Interviewer: The target is an ArsR family transcriptional regulator from Haloferax: MNIEDVCSALSNPTRRRLMSLVIARGPMSSKQAHEIYQRKFETYRRESIYKSLETLVSANLLEKAYDEDDGLRYSARIAQLQLNLEDMEVESVAE

The starting design is an 89-residue minibinder: GRSEVRALVLRALSEVLQEYLEENEGEEEDEEDPDVIAAYEILDDPKEPQESEAGRQLAALRDEIVEAALNGEISFEEMKARIFAALAQ

In silico complex, binder last:
Amino acid sequence: MNIEDVCSALSNPTRRRLMSLVIARGPMSSKQAHEIYQRKFETYRRESIYKSLETLVSANLLEKAYDEDDGLRYSARIAQLQLNLEDMEVESVAE
Amino acid sequence: GRSEVRALVLRALSEVLQEYLEENEGEEEDEEDPDVIAAYEILDDPKEPQESEAGRQLAALRDEIVEAALNGEISFEEMKARIFAALAQ
């Protein structure tokens, strides 16, 4: 994992909320994430939710899966991180 | 198999949608682009019947690509090129 990408991806409150939702609820589509986000937090644009999820994928915090019936789903690659401040490295805890 | 090819075409659609949105960053919002909306809808629920003309056209293209791929007639990059051309119209 790249520390710059992870820190940048998690610097935004919407992305932190989405990360927490996906960890807690398991795999979901961007439509599901959008509906849950709006119910729990605030009205938010559909495209912004999609872009936020894709940013989390680019940081290797989420992963995508494709199914003919269920479509595109996002799931968490990790639930916990360790930040080694001596080396400035990020490692997943749940290997 | 057909299931794996359908999933692969969804992956191609997702990759193209991401590339398309990056090229059009700062343009009009996605709610006004019917092709982008159609792509979201297919990715969210590929089995749901499409209600818009853009959705029906994109779903028809997906089905055509699936058949070409099952016949060994089209590569993954060719799938993406056809989808991108459809979104860019």

Where do they meet?

Designer: The binder's first helix lies against target Tyr50, Tyr66 and Glu68. Its second meets target Ser30, Lys31, Arg46 and Leu72, and its loops reach target Arg45 and Asp69. All structures and binding effects here are computed, not measured.

Interviewer: L10V shortens a first-helix leucine that only grazes target Tyr66, Asp67, Glu68 and Gly71. Does the mutant attach better?

Designer: No, it is predicted to attach far less well. Valine contacts target Tyr66 and Gly71, but binder Ala7 loses Tyr66, and binder Lys47 loses its salt bridge to target Asp69. The shorter side chain may shift the binder's seating.

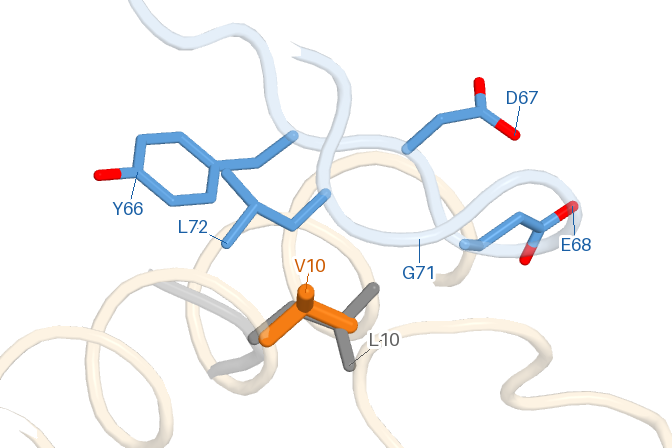
L10V near target Tyr66 and Gly71, with the old side chain gray, the new one orange and target residues blue. Dashes in these pictures mark polar contacts in a single prediction; the description keeps to bonds found in a majority of the models.

Interviewer: In the second helix, Asp44 hydrogen-bonds to target Ser30 and the Lys31 backbone, and pairs with Arg46. Might D44S bind more poorly?

Designer: No, similar binding is expected. Serine keeps only the Lys31 contacts, but new salt bridges, from binder Glu28 to target Arg45 and binder Glu41 to target Lys31, may compensate.

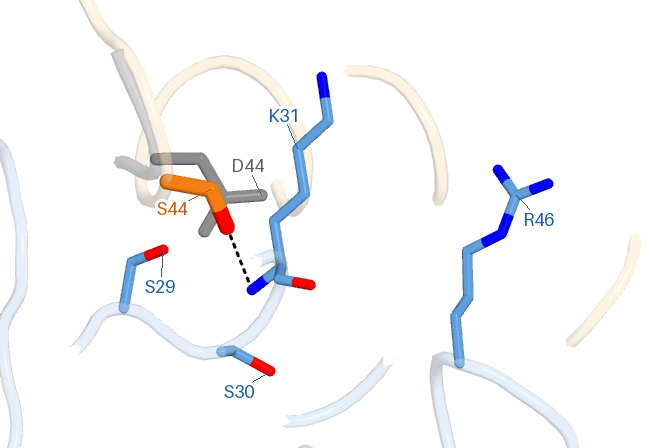
D44S beside target Ser30, Lys31 and Arg46.

Interviewer: E31D+L43N changes a loop glutamate paired with target Arg45, and a second-helix leucine that rests on target Leu72 and shares a backbone hydrogen bond with it. Characterise the outcome.

Designer: Greatly impaired binding, by prediction. Aspartate loses the salt bridge, while asparagine keeps both Leu72 contacts. Shorter reach or a polar group against leucine could be responsible, and the pair cannot tell us which.

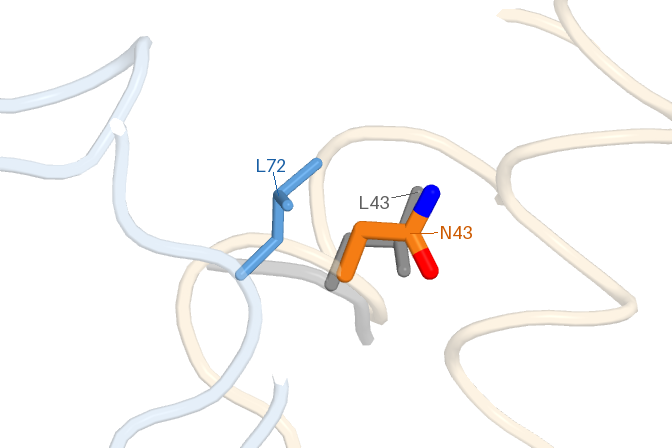
L43N beside target Leu72.

Interviewer: D44N removes the charge facing target Arg46. Is binding lower or higher?

Designer: Neither; it is modelled as essentially the same. Asparagine gives up the salt bridge but hydrogen-bonds to target Ser29, Ser30 and the Lys31 backbone, suggesting that charge is dispensable here.

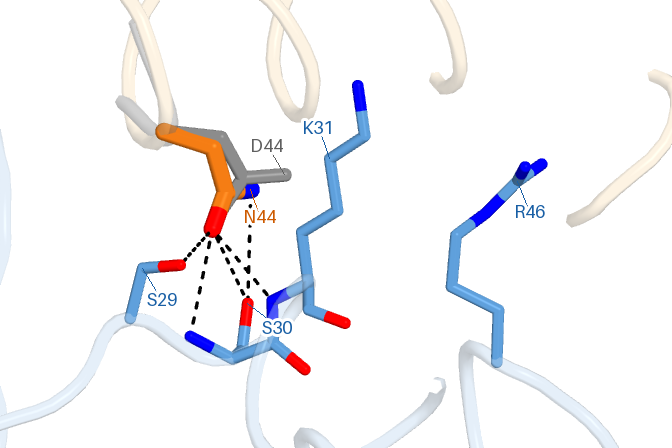
D44N among target Ser29, Ser30, Lys31 and Arg46.

Interviewer: E29V+D44E replaces another loop partner of target Arg45 and lengthens that same aspartate. Does it weaken the interaction?

Designer: Yes, weakening is predicted. Valine has no stable contact, while glutamate keeps the aspartate's partners. The lost Arg45 bridge may matter, but binder Leu43 also stops packing against target Leu72, and neither edit is isolated.

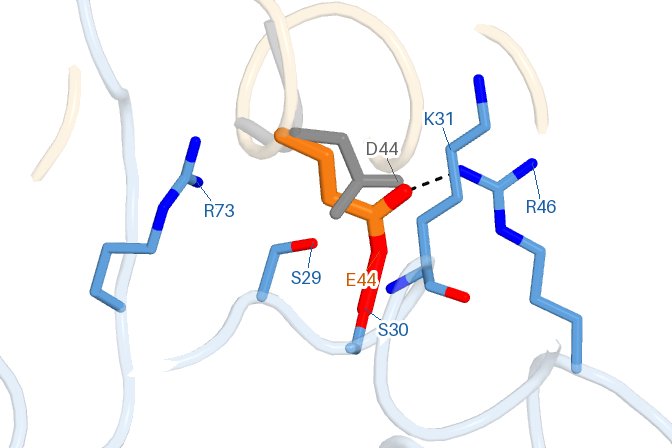
D44E near target Ser30, Lys31, Arg46 and Arg73.

Interviewer: L43F+K47N alters the leucine on target Leu72 and a loop lysine bridging to target Glu68 and Asp69. Does this attach better?

Designer: No, far poorer attachment is predicted. No reliable bound arrangement emerges, so crowding by the ring and lost charge pairing are only guesses.

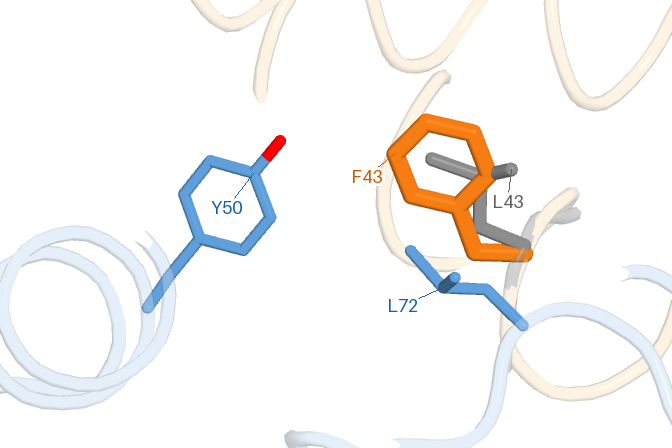
L43F with target Tyr50 and Leu72.

Interviewer: R11W+K47H replaces that lysine again, along with a first-helix arginine lying on target Tyr66. Might it bind more poorly?

Designer: Yes, much poorer binding is expected, again with uncertain placement. Both mutants lack binder Lys47, which hints at its importance without proving it. The starting design remains the incumbent.

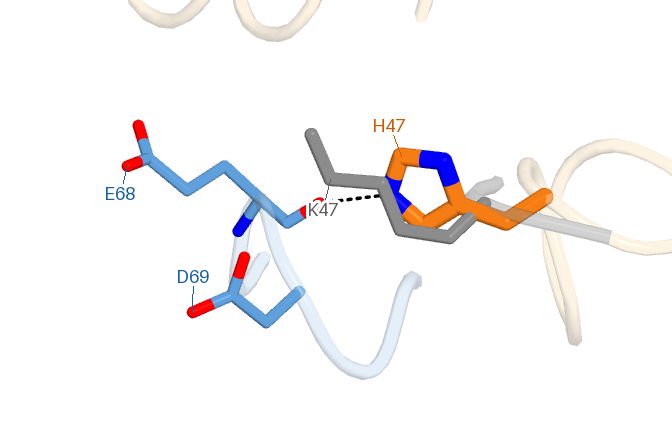
K47H beside target Glu68 and Asp69.

Interviewer: A7I+Y40L enlarges a first-helix alanine on target Tyr66 and trims a second-helix tyrosine against target Arg46 and Tyr50. How would you characterise it?

Designer: Improved predicted binding, making this the incumbent. Isoleucine spans target Tyr66, Asp67 and Glu68, and leucine keeps the tyrosine's partners. Binder Gln18 gains a hydrogen bond to target Glu54, and binder Glu32 and Glu41 engage target Arg46. The fit is probably closer, though neither edit alone can be credited.

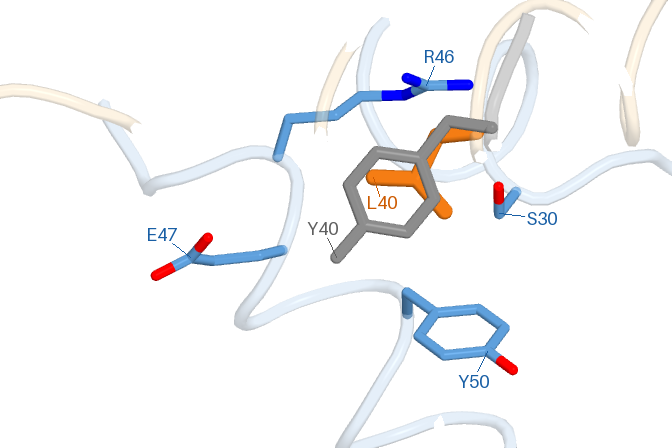
Y40L near target Arg46 and Tyr50.

Interviewer: On that background, L17R replaces a first-helix leucine touching target Tyr50. Lower or higher binding?

Designer: Lower, as computed. Arginine keeps that contact and pairs with target Glu47, but binder Ser14 loses its hydrogen bonds to Tyr50. The added bridge apparently cannot repay the disturbance.

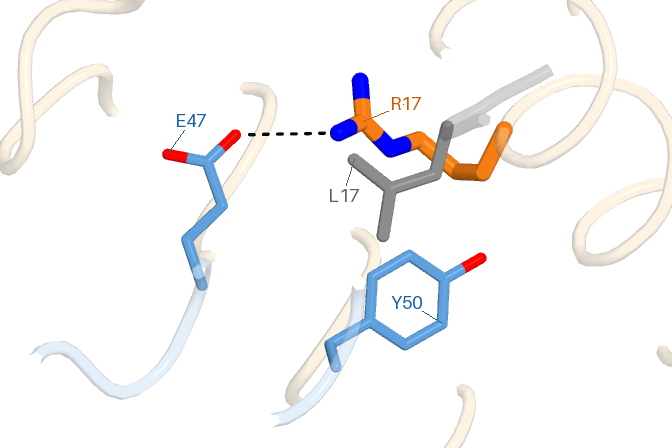
L17R beside target Glu47 and Tyr50.

Interviewer: L21H+E31W changes a first-helix leucine on target Tyr50 and Lys51, and a loop glutamate now only brushing target Arg45. Does the interaction weaken?

Designer: Yes, sharply, in the prediction. Histidine keeps the leucine's partners and both new residues touch target Glu47, but binder Ile7 and Leu10 leave target Tyr66. The pair may displace the first helix.

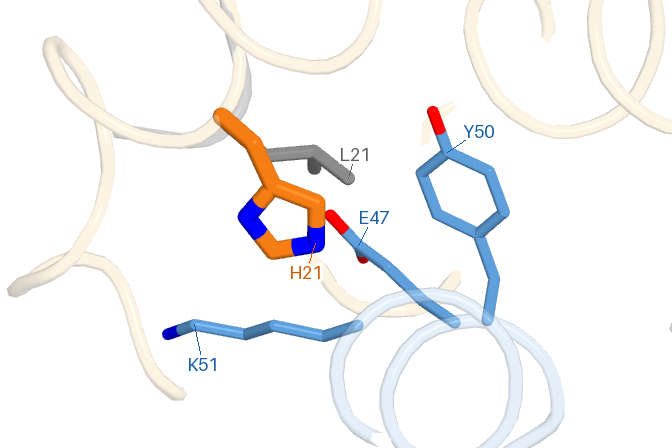
L21H among target Glu47, Tyr50 and Lys51.

Interviewer: E32D shortens a loop residue hydrogen-bonded to the backbone of target Arg46. Does the binder attach better?

Designer: No, it is predicted to attach about as before. Aspartate trades that bond for a salt bridge to target Arg45 while approaching the target's negative Glu47. These effects may cancel.

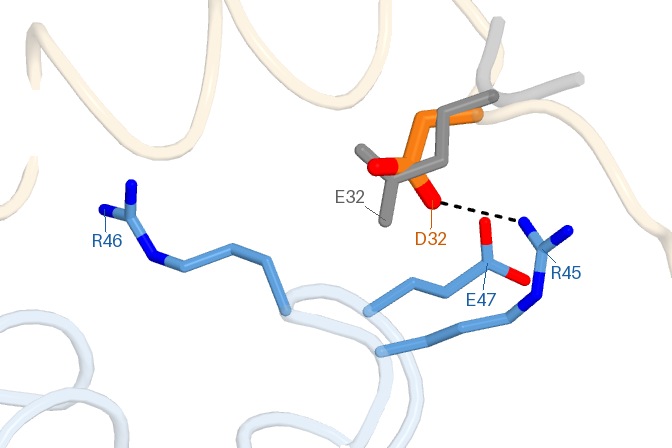
E32D near target Arg45, Arg46 and Glu47.

Interviewer: In the first helix, Ser14 hydrogen-bonds to target Tyr50 and touches Tyr66. Might S14D bind more poorly?

Designer: No, it is expected to bind better, and becomes the incumbent. Aspartate keeps those contacts, adding a hydrogen bond to target Tyr66 and a salt bridge to Lys64. These likely outweigh repulsion from target Glu54 and lost Tyr66 packing by binder Ile7 and Leu10.

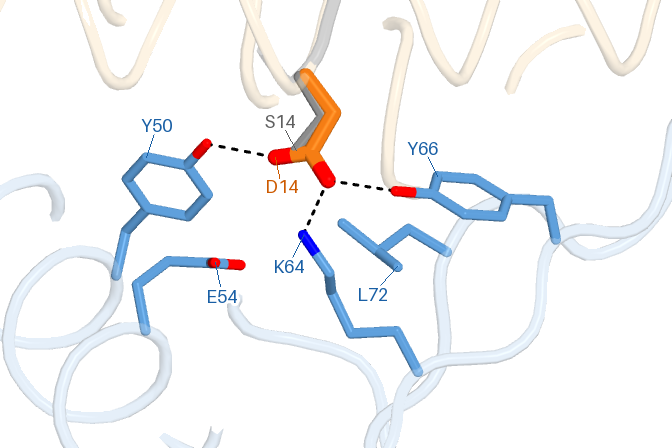
S14D among target Tyr50, Glu54, Lys64 and Tyr66.

Interviewer: L40K puts lysine where leucine meets target Arg46 and Tyr50. Characterise that one.

Designer: Severely impaired binding is predicted. Lysine keeps Tyr50 but leaves Arg46, plausibly through charge repulsion. Binder Leu17 also loses target Tyr50, and binder Leu21 loses target Lys51.

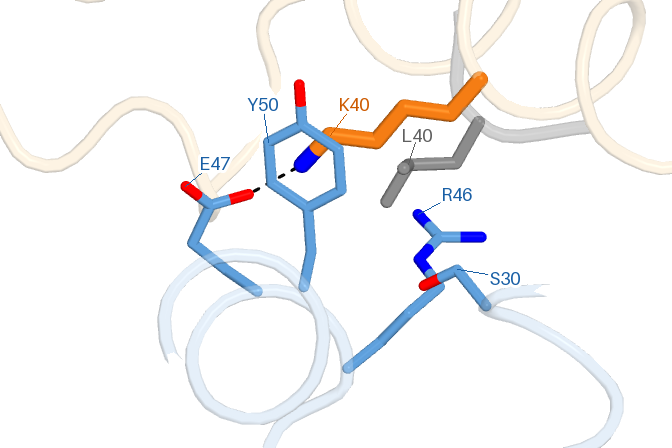
L40K near target Arg46 and Tyr50.

Interviewer: R11Y replaces the arginine lying on target Tyr66. Is binding lower or higher?

Designer: Essentially the same, by prediction. Tyrosine rests on the same ring, so packing seems to matter more than charge.

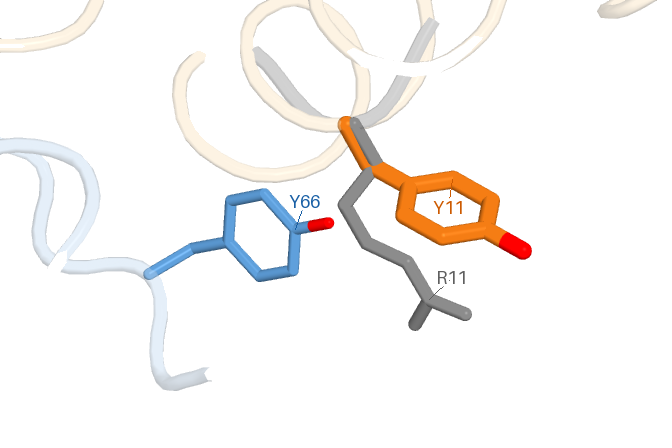
R11Y beside target Tyr66.

Interviewer: E29S removes a loop glutamate that now scarcely reaches target Arg45. Does that weaken the interaction?

Designer: No, the modelled interaction is essentially unaffected. Serine is similarly peripheral, so there is probably little to lose.

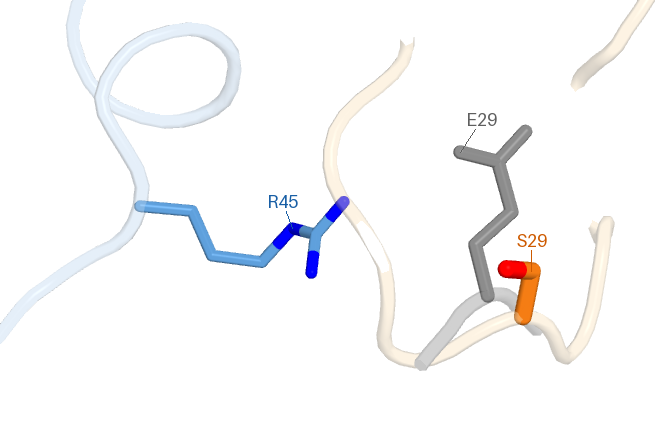
E29S near target Arg45.

Interviewer: A59E adds charge at a third-helix position without lasting target contact. Does the mutant attach better?

Designer: No, predicted attachment is about the same, presumably because glutamate finds no partner either.

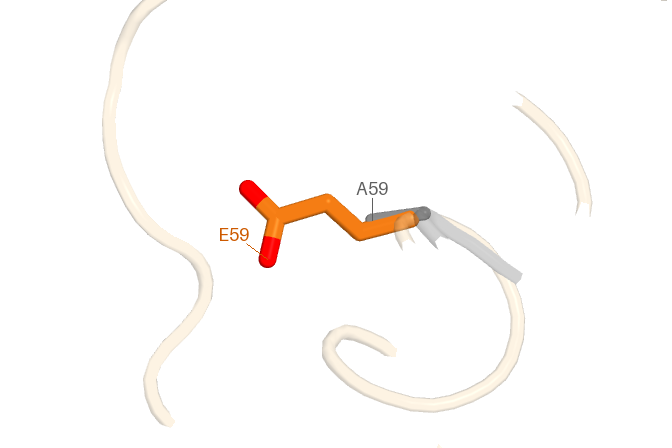
A59E, with no target residue close enough to draw.

Interviewer: L21K puts a charge in place of the leucine on target Tyr50 and Lys51. Might binding be poorer?

Designer: Yes, poorer binding is expected. Lysine holds neither partner, and binder Lys47 loses target Glu68. A positive charge probably suits the neighbourhood of Lys51 less than a hydrophobic side chain does.

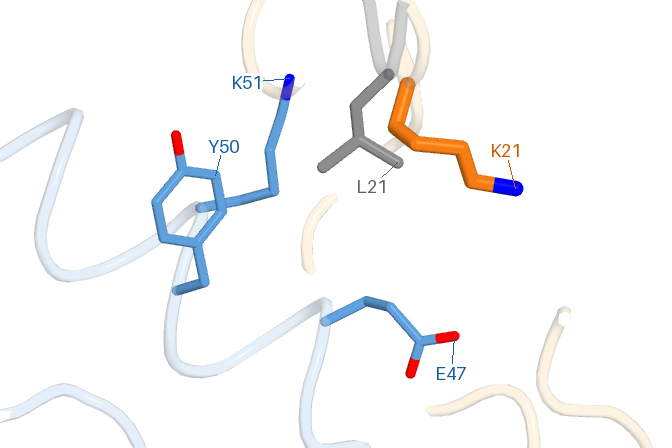
L21K near target Glu47, Tyr50 and Lys51.

Interviewer: Which design stands best overall?

Designer: The one carrying A7I+S14D+Y40L, predicted to bind far better than the start, with a confidently modelled interface: GRSEVRILVLRALDEVLQEYLEENEGEEEDEEDPDVIAALEILDDPKEPQESEAGRQLAALRDEIVEAALNGEISFEEMKARIFAALAQ

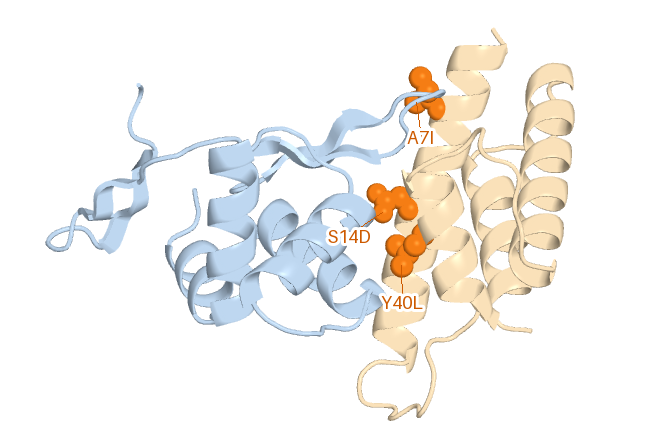
The final complex, with the target pale blue, the binder pale orange and the side chains changed by A7I+S14D+Y40L as orange spheres.

Interviewer: What does this target want from a binder?

Designer: The predictions favor leucines at binder positions 17, 21 and 40 around target Tyr50, with binder Asp14 linking target Tyr50, Lys64 and Tyr66. They favor keeping binder Leu10 over valine. On the evidence of paired edits only, they also favor binder Ile7 against target Asp67 and Glu68, binder Leu43 against target Leu72, and binder Lys47 pairing with target Glu68 and Asp69.

Binder position 44 accepts small hydrogen-bonding side chains, position 11 takes arginine or tyrosine, and positions 29, 32 and 59 show some latitude. Avoid positive charges at 17, 21 and 40, even where a new salt bridge is on offer.